# Nanobody mutations at the interface with a YabP/YqfC family sporulation protein

The target is a YabP/YqfC family sporulation protein from Oscillospiraceae, and the sequence used may represent a single domain.

Target sequence: MKRKIKQKIKETLAFPAEVIMDSPKIVLEANYNVWIENYIGIIEYSDKEVKVNTADFIVKITGESLLMDFVTNEDLSISGKITSVVYE

The site lies mainly along two stretches of strand and their adjoining loops. One includes target Ile42, Glu44 and Tyr45, and the other runs from Leu67 through Met68, Asp69 and Phe70 to Val71. The binder is a 118-residue nanobody (VHH).

Starting design: EVQLVESGGGLVQPGGSLRLSCAASGYISSFGLVGWYRQAPGKGREFVAAIINGDQLFYADSVKGRFTISRDNSKNTVYLQMNSLRAEDTAVYYCAALARGSSSGQYWGQGTQVTVSS

Folding the sequences together gives this model.
Amino acid sequence: MKRKIKQKIKETLAFPAEVIMDSPKIVLEANYNVWIENYIGIIEYSDKEVKVNTADFIVKITGESLLMDFVTNEDLSISGKITSVVYE
Amino acid sequence: EVQLVESGGGLVQPGGSLRLSCAASGYISSFGLVGWYRQAPGKGREFVAAIINGDQLFYADSVKGRFTISRDNSKNTVYLQMNSLRAEDTAVYYCAALARGSSSGQYWGQGTQVTVSS
């Protein structure tokens, strides 16, 4: 999990764990792509709705023909016809 | 390169069961996503089920409680157990895999026909 990795690096550098906060970075390209960096996990995945958990909030992406382009431990990308992005 | 081969489709009565298999061949690494999509005649391809990041399972609302996705890593195979089948499940079922990394491609099988009719 990204938070564990950041916490290990912080501990190696002798910083308190609470000082490093991995807020998500969310990039929209028009209405056809969402890229999310620093996510915790995926709560829901379908061609109409994708929910992504982050340190700060849940990102809910609604649309049609939603498809994951890639998913790694660090980031993910979703393409399709995006109709809304809501923070919950 | 990864090649995906589906099997296990066929004709089945309503209420029946089928198990689909998706065997991966060629060079294989960890997939970011493996899953099943389906396409009925005259309709677009729709999501059925997926395993994401190796252990997270997701299902379309229309199949929750009836279908189970699973995998056998020793055989590089993904399964879809389909129970309580209905006529609306009739479709060509495709296995899909998304290799890890932002430069990775998507891999799709040729599809296997599932027909549910009385």

Residues are numbered sequentially along each chain, without an antibody numbering scheme. All structures and outcomes here come from computation, and none has been measured in an assay. Every mutation is in the binder, and each variant is built on and compared with the template, meaning the best design up to that point.

## The binder loops around target Tyr45 and Val71

The first variant combines L33P in CDR1 with S102P in CDR3. Leu33 packs against target Tyr45 and Met68, and Ser102 against target Phe70. With these prolines, the binder's predicted hold on the target loosens. The complex cannot be modelled with confidence. Proline shortens the reach of position 33 and restricts the backbone at both sites, so either mutation could be responsible.

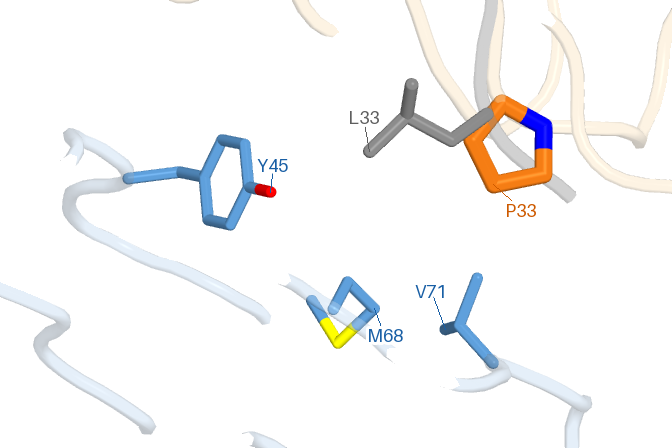
L33P laid onto the template's pose near Tyr45, Met68 and Val71, with the old side chain gray, the new one orange and target residues blue. These views use one predicted model apiece and draw its polar contacts as dashes; the text follows the consensus of the predictions, so the two can differ.

F58W enlarges a CDR2 ring that lies along target Ile42, Ile43, Glu44 and Tyr45. Given this mutation, the binder is expected to bind less well. No reliable pose emerges. The larger indole may not sit against the strand as comfortably as a phenyl ring.

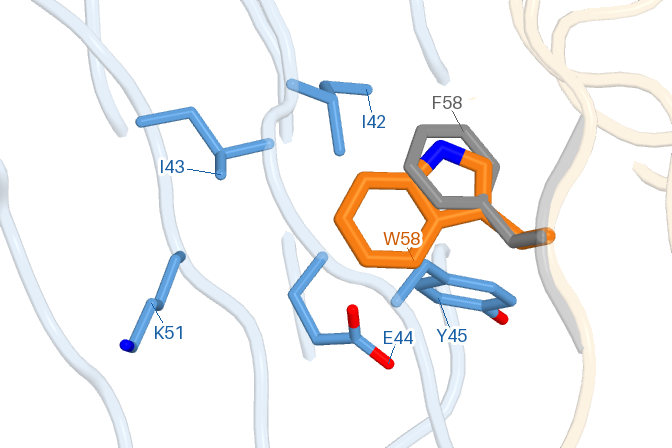
F58W laid onto the template's pose beside target Ile42, Ile43, Glu44 and Tyr45.

G32N adds a side chain in CDR1, where Gly32 only grazes target Val71. Compared with the template, it is predicted to leave affinity about the same. Asn32 rests against target Val71 and Thr72 and hydrogen bonds to Asn73, but binder Ile52 loses contact with Val71, as does binder Ser102 with Phe70. Gains and losses may cancel, and the mutation is not retained.

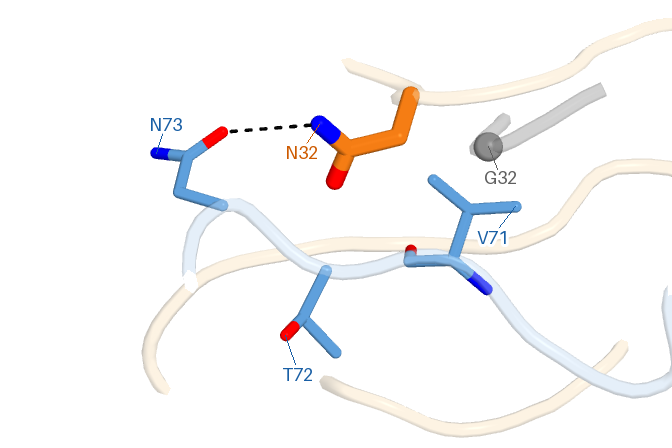
G32N beside target Val71, Thr72 and Asn73.

F58Y and Y59F shift a hydroxyl between neighbouring CDR2 rings. Phe58 covers the target strand from Ile42 to Tyr45, whereas Tyr59 just brushes target Glu44. With both in place, the binder plausibly binds worse in the model. Its placement becomes uncertain. A hydroxyl at position 58 could be costly to bury, although Y59F may also contribute.

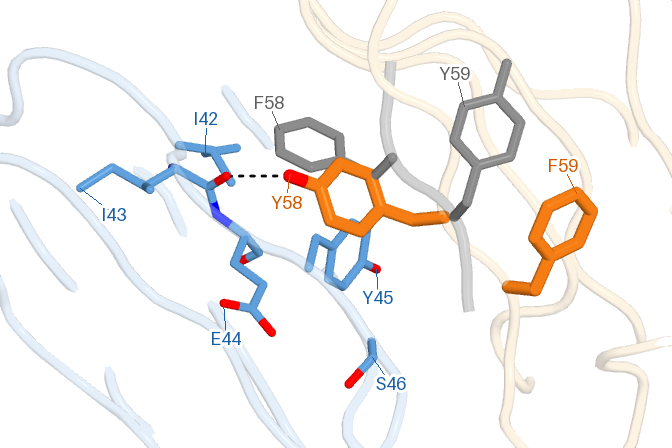
F58Y and Y59F near the target segment from Ile42 to Ser46.

F58A removes the ring that covers this same strand. The computed hold on the target weakens, and no dependable pose is found. A methyl group presumably leaves too much surface uncovered. Since tryptophan also fares worse, the position seems to favor a particular size and shape.

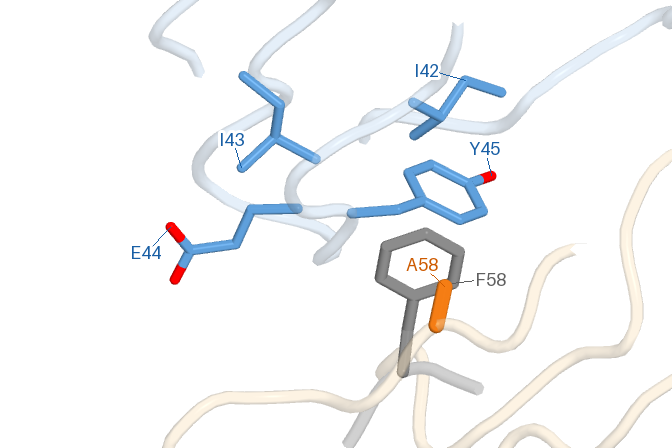
F58A opposite target Ile42, Ile43, Glu44 and Tyr45.

G32Y and G101F replace two glycines with aromatic residues. Gly32 lightly touches target Val71, and Gly101 in CDR3 skims target Phe70 and Thr72. The doubly mutated binder is predicted to bind less well, and its position on the target is unresolved. Two large rings may crowd this edge of the site, or the loops may need glycine's flexibility.

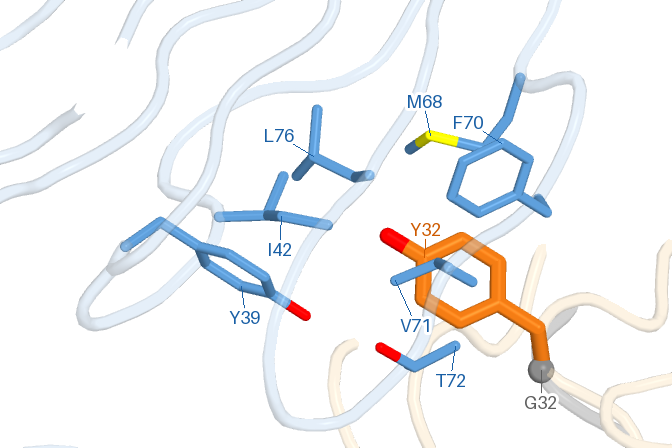
G32Y laid onto the template's pose, with target residues including Phe70, Val71 and Thr72.

I52M alters a CDR2 side chain that bridges the two target stretches by touching Ile42, Tyr45 and Val71. It is predicted to reduce affinity, and the model offers no trustworthy pose. Methionine is hydrophobic too, but its flexible, unbranched chain may fill the space less well than isoleucine.

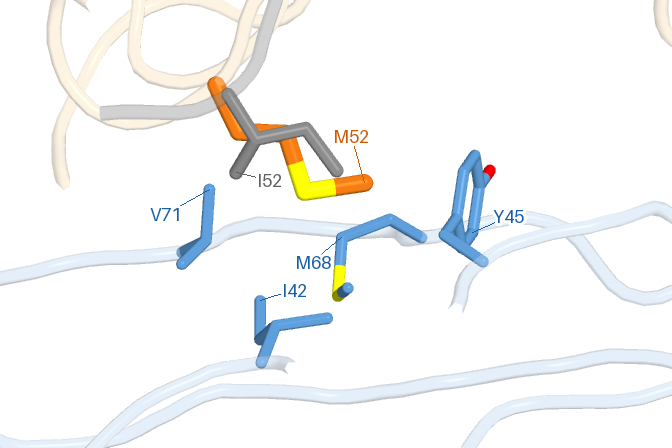
I52M among target Ile42, Tyr45, Met68 and Val71.

L33G strips away the side chain that meets target Tyr45 and Met68. With glycine here, the binder plausibly binds worse in the model, which no longer settles on a pose. Lost hydrophobic packing is a likely cause, perhaps compounded by a looser backbone.

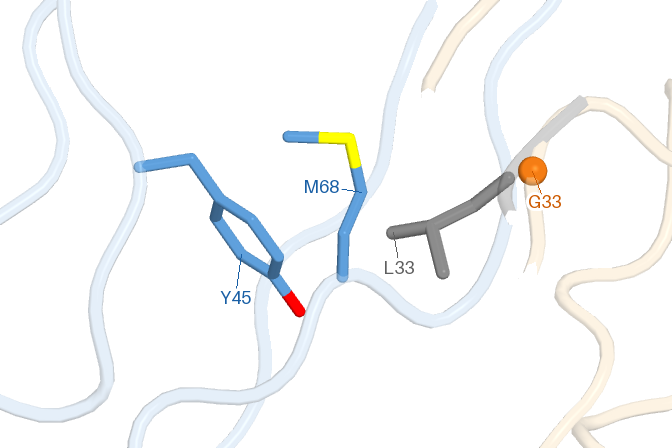
L33G facing target Tyr45 and Met68.

I52V trims one carbon from the side chain contacting target Ile42, Tyr45 and Val71. The predicted hold loosens, and the binder cannot be placed reliably. Valine keeps the branching but may fall short of spanning these residues.

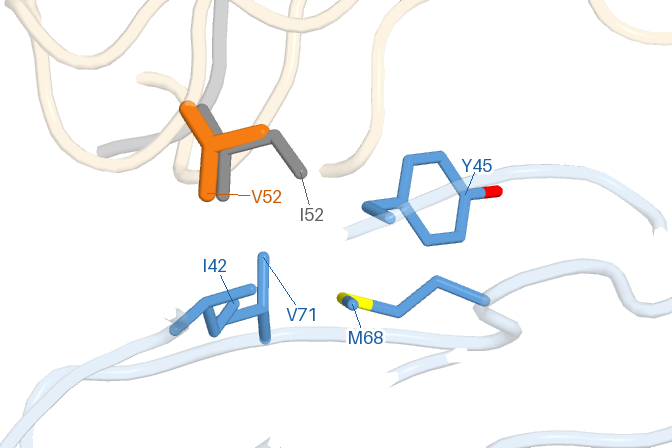
I52V beside target Ile42, Tyr45, Met68 and Val71.

G32A is paired with I52S. Gly32 has only a glancing contact with target Val71, while Ile52 packs against Val71, Ile42 and Tyr45. The binder is expected to bind worse with this pair, and the predicted arrangement is uncertain. A small polar serine in a hydrophobic patch is the likelier cause, given the other results at position 52, but the alanine is not tested separately.

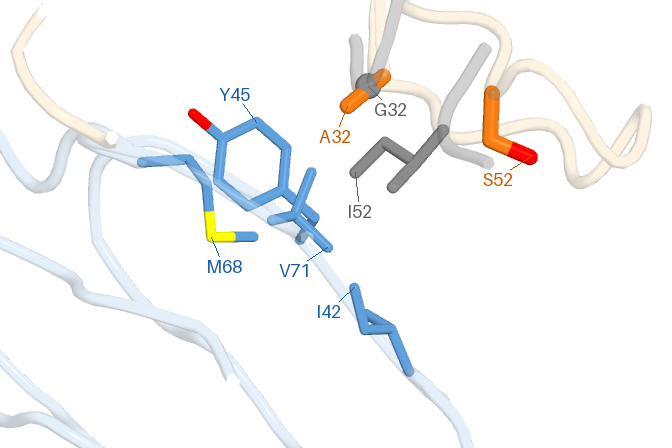
I52S and G32A laid onto the template's pose near target Ile42, Tyr45, Met68 and Val71.

## CDR1 and CDR2 at the Val71 and Thr72 edge

N53L in CDR2 comes with S103R in CDR3. Asn53 hydrogen bonds to target Tyr39, and Ser103 has no persistent target contact. Together they are predicted to enhance affinity greatly, and this variant becomes the template.

Leu53 packs against target Val71 and Thr72, while Arg103 makes no lasting contact. The gain comes despite losing the Tyr39 bond, a hydrogen bond from binder Gln56 to the backbone of target Ile42, and the contact of binder Ser102 with target Phe70. Burying nonpolar surface may be worth more here than polar bonds that compete with water. The contacts point to leucine, but neither mutation is tested alone.

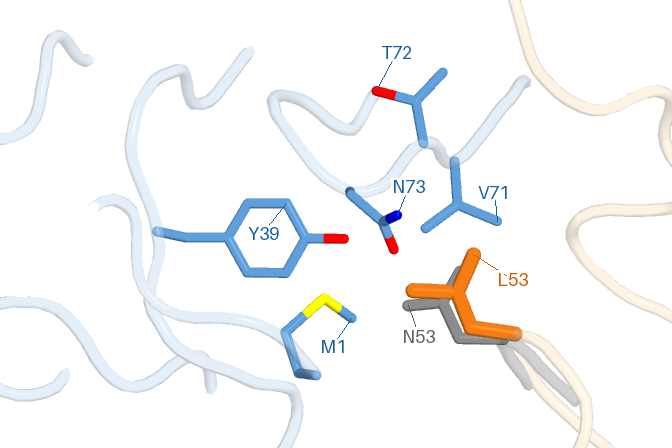
N53L near target Tyr39, Val71, Thr72 and Asn73.

I52V is now made on this template, where Ile52 still meets target Ile42, Tyr45 and Val71. With valine, the binder plausibly binds far worse in the model. Again no credible pose is obtained. The neighbouring Leu53 apparently cannot make up for a shorter side chain at position 52.

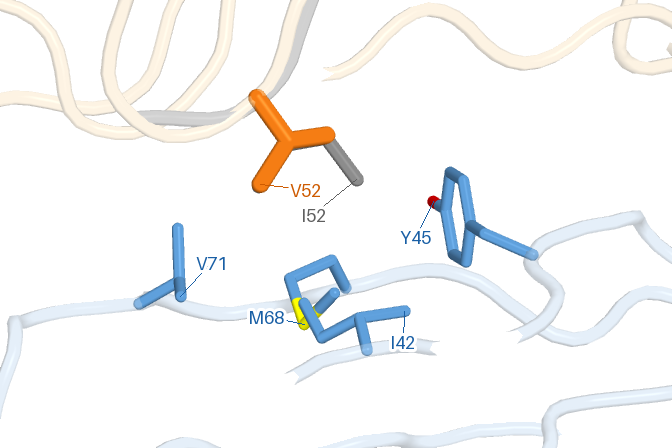
I52V in the Leu53 template, with target Ile42, Tyr45, Met68 and Val71.

G32N returns, accompanied by S104Q in CDR3. Gly32 scarcely reaches target Val71, and Ser104 has no stable target contact. The modelled hold tightens, and both mutations pass into the template.

Asn32 packs against target Val71 and hydrogen bonds to its backbone. The backbone hydrogen bond between binder Phe47 and target Asp47, seen in the starting design, also reappears. Gln104 stays out of regular contact. Asparagine may find a better geometry in this template than it did earlier, though an indirect effect of Gln104 cannot be excluded.

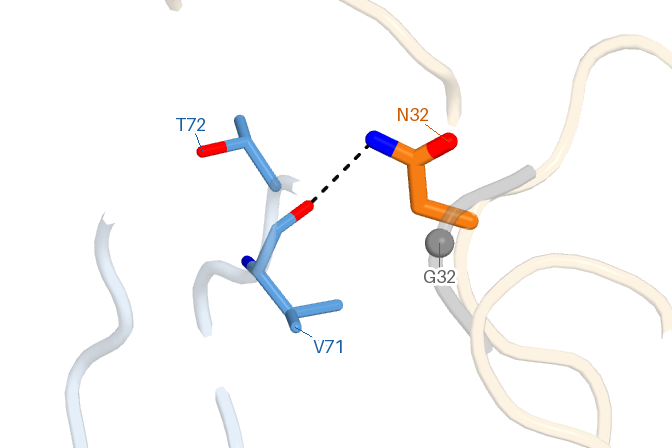
G32N in the Leu53 template, beside target Val71 and Thr72.

L53F puts a ring in place of the leucine lying on target Val71 and Thr72. Given this mutation, the binder is expected to bind less well. Phe53 touches the same residues, but binder Gln106 loses its packing against target Leu67. The rigid ring may shift the binder slightly, although the local contacts do not explain the decline.

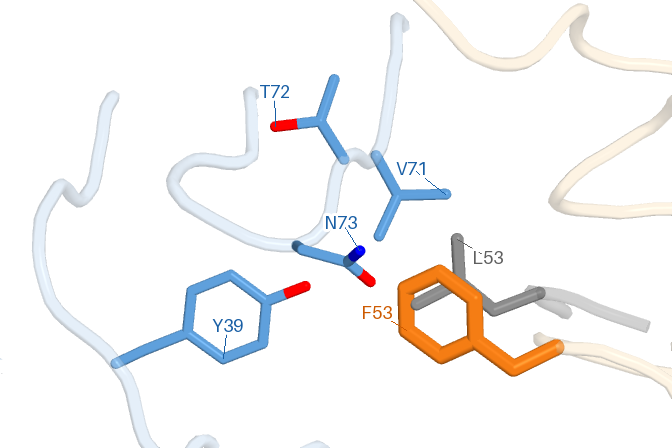
L53F near target Tyr39, Val71, Thr72 and Asn73.

## CDR3 and the hydrophobic face of the site

Q106P changes a CDR3 residue that packs against target Leu67 and hydrogen bonds to the backbone of target Met68. Relative to the template, it is predicted to enhance affinity, and it is carried forward.

Pro106 gives up the hydrogen bond but keeps the Leu67 contact, and binder Arg103 now forms a salt bridge with target Asp75. Proline may stiffen the loop in a shape that presents the arginine to the aspartate, while its nonpolar ring suits the leucine.

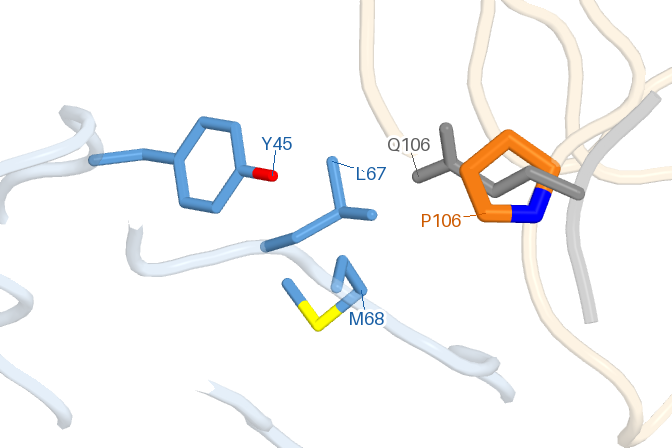
Q106P with target Tyr45, Leu67 and Met68.

S102A removes a hydroxyl from a CDR3 residue now only marginally in contact with target Phe70. With alanine, the binder plausibly binds about the same in the model. Ala102 merely brushes target Asp69 and Phe70, suggesting that the hydroxyl contributes little. The template keeps serine.

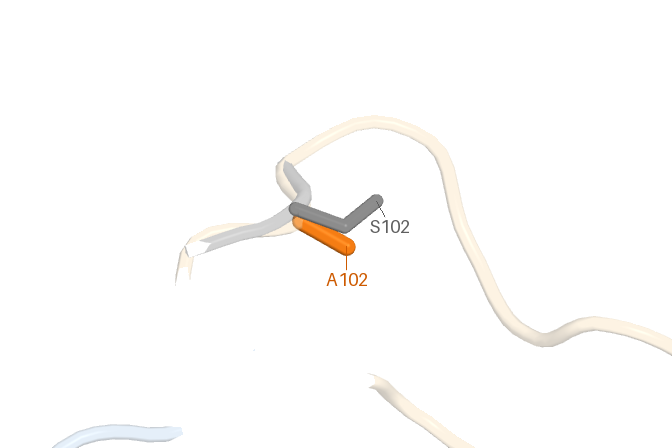
S102A, with no target residue close enough to be drawn.

L33F and F58W enlarge two hydrophobic side chains together. Leu33 contacts target Tyr45 and Met68, and Phe58 now contacts target Ile42, Glu44 and Tyr45. The predicted hold loosens. Phe33 keeps the same partners and Trp58 adds target Ile43, but the backbone bond from binder Phe47 to target Asp47 disappears. The extra bulk may push the surfaces apart. This agrees with the earlier result for F58W alone and leaves the effect of L33F unknown.

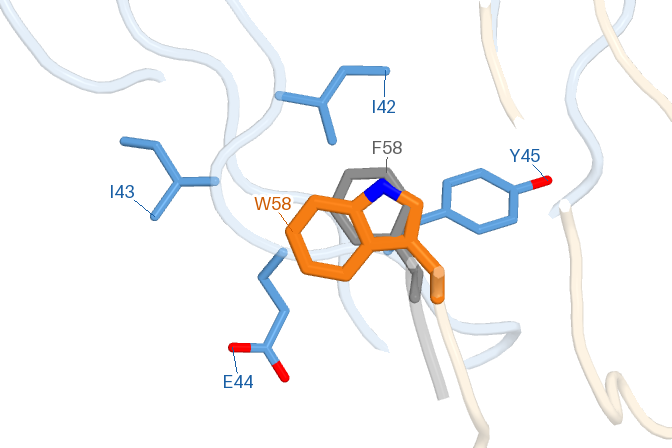
F58W in the Pro106 template, along target Ile42, Ile43, Glu44 and Tyr45.

Y59M in CDR2 is combined with L98I in CDR3. Tyr59 grazes target Glu44, while Leu98 lies against target Met68, Asp69 and Phe70. The binder is expected to bind much as before. Met59 has no consistent contact, and Ile98 keeps Met68 and Phe70 while leaving Asp69. The hydrophobic packing that remains may be sufficient. Neither mutation is retained.

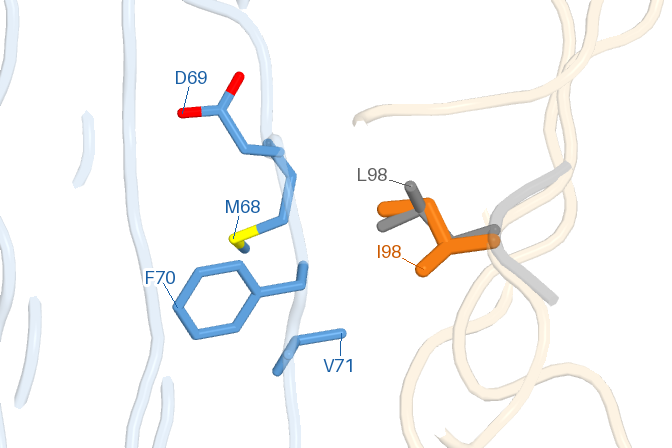
L98I beside target Met68, Asp69, Phe70 and Val71.

## The complete interface

The best design carries G32N, N53L, S103R, S104Q and Q106P. It is predicted to bind far better than the starting design, and its interface is modelled with confidence.

Final design: EVQLVESGGGLVQPGGSLRLSCAASGYISSFNLVGWYRQAPGKGREFVAAIILGDQLFYADSVKGRFTISRDNSKNTVYLQMNSLRAEDTAVYYCAALARGSRQGPYWGQGTQVTVSS

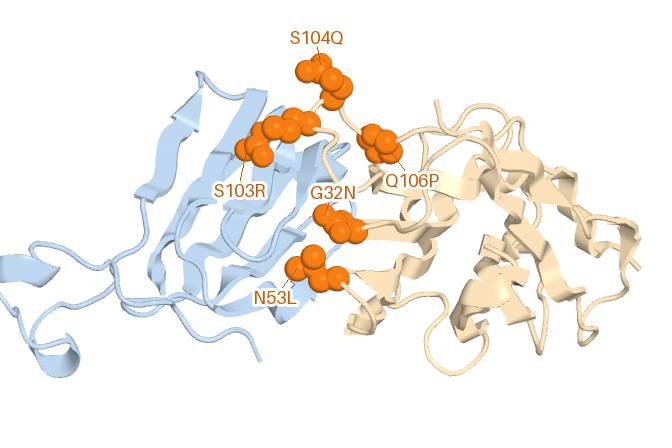
The final complex, with the target pale blue, the binder pale orange and side chains that differ from the start as orange spheres.

The predictions favor closely fitted hydrophobic side chains around target Tyr45: binder Leu33 against Tyr45 and Met68, Ile52 across Ile42, Tyr45 and Val71, and Phe58 along the Ile42 to Tyr45 strand. Binder framework residues, never varied here, complete this face. Tyr37 hydrogen bonds to target Tyr45, Phe47 lies over target Tyr45 to Asp47, and Trp108 packs on target Leu67.

At target Val71 and Thr72, the favored arrangement is a leucine at binder position 53, with an asparagine at 32 to bond with the Val71 backbone, although each was gained alongside another mutation. In CDR3, the predictions favor an aliphatic residue at 98 over target Met68 and Phe70, and a proline at 106 on target Leu67. In that loop, binder Arg103 reaches target Phe70 and Asp75, and binder Gly105 pairs backbone to backbone with target Asp69. Binder positions 59 and 102 appear more tolerant.

The predictions argue against shrinking binder Leu33, Ile52 or Phe58, replacing Ile52 with a flexible methionine, or placing a larger ring at 53 or 58. On this modelled surface, a side chain's fit appears to matter more than added bulk or the preservation of every hydrogen bond.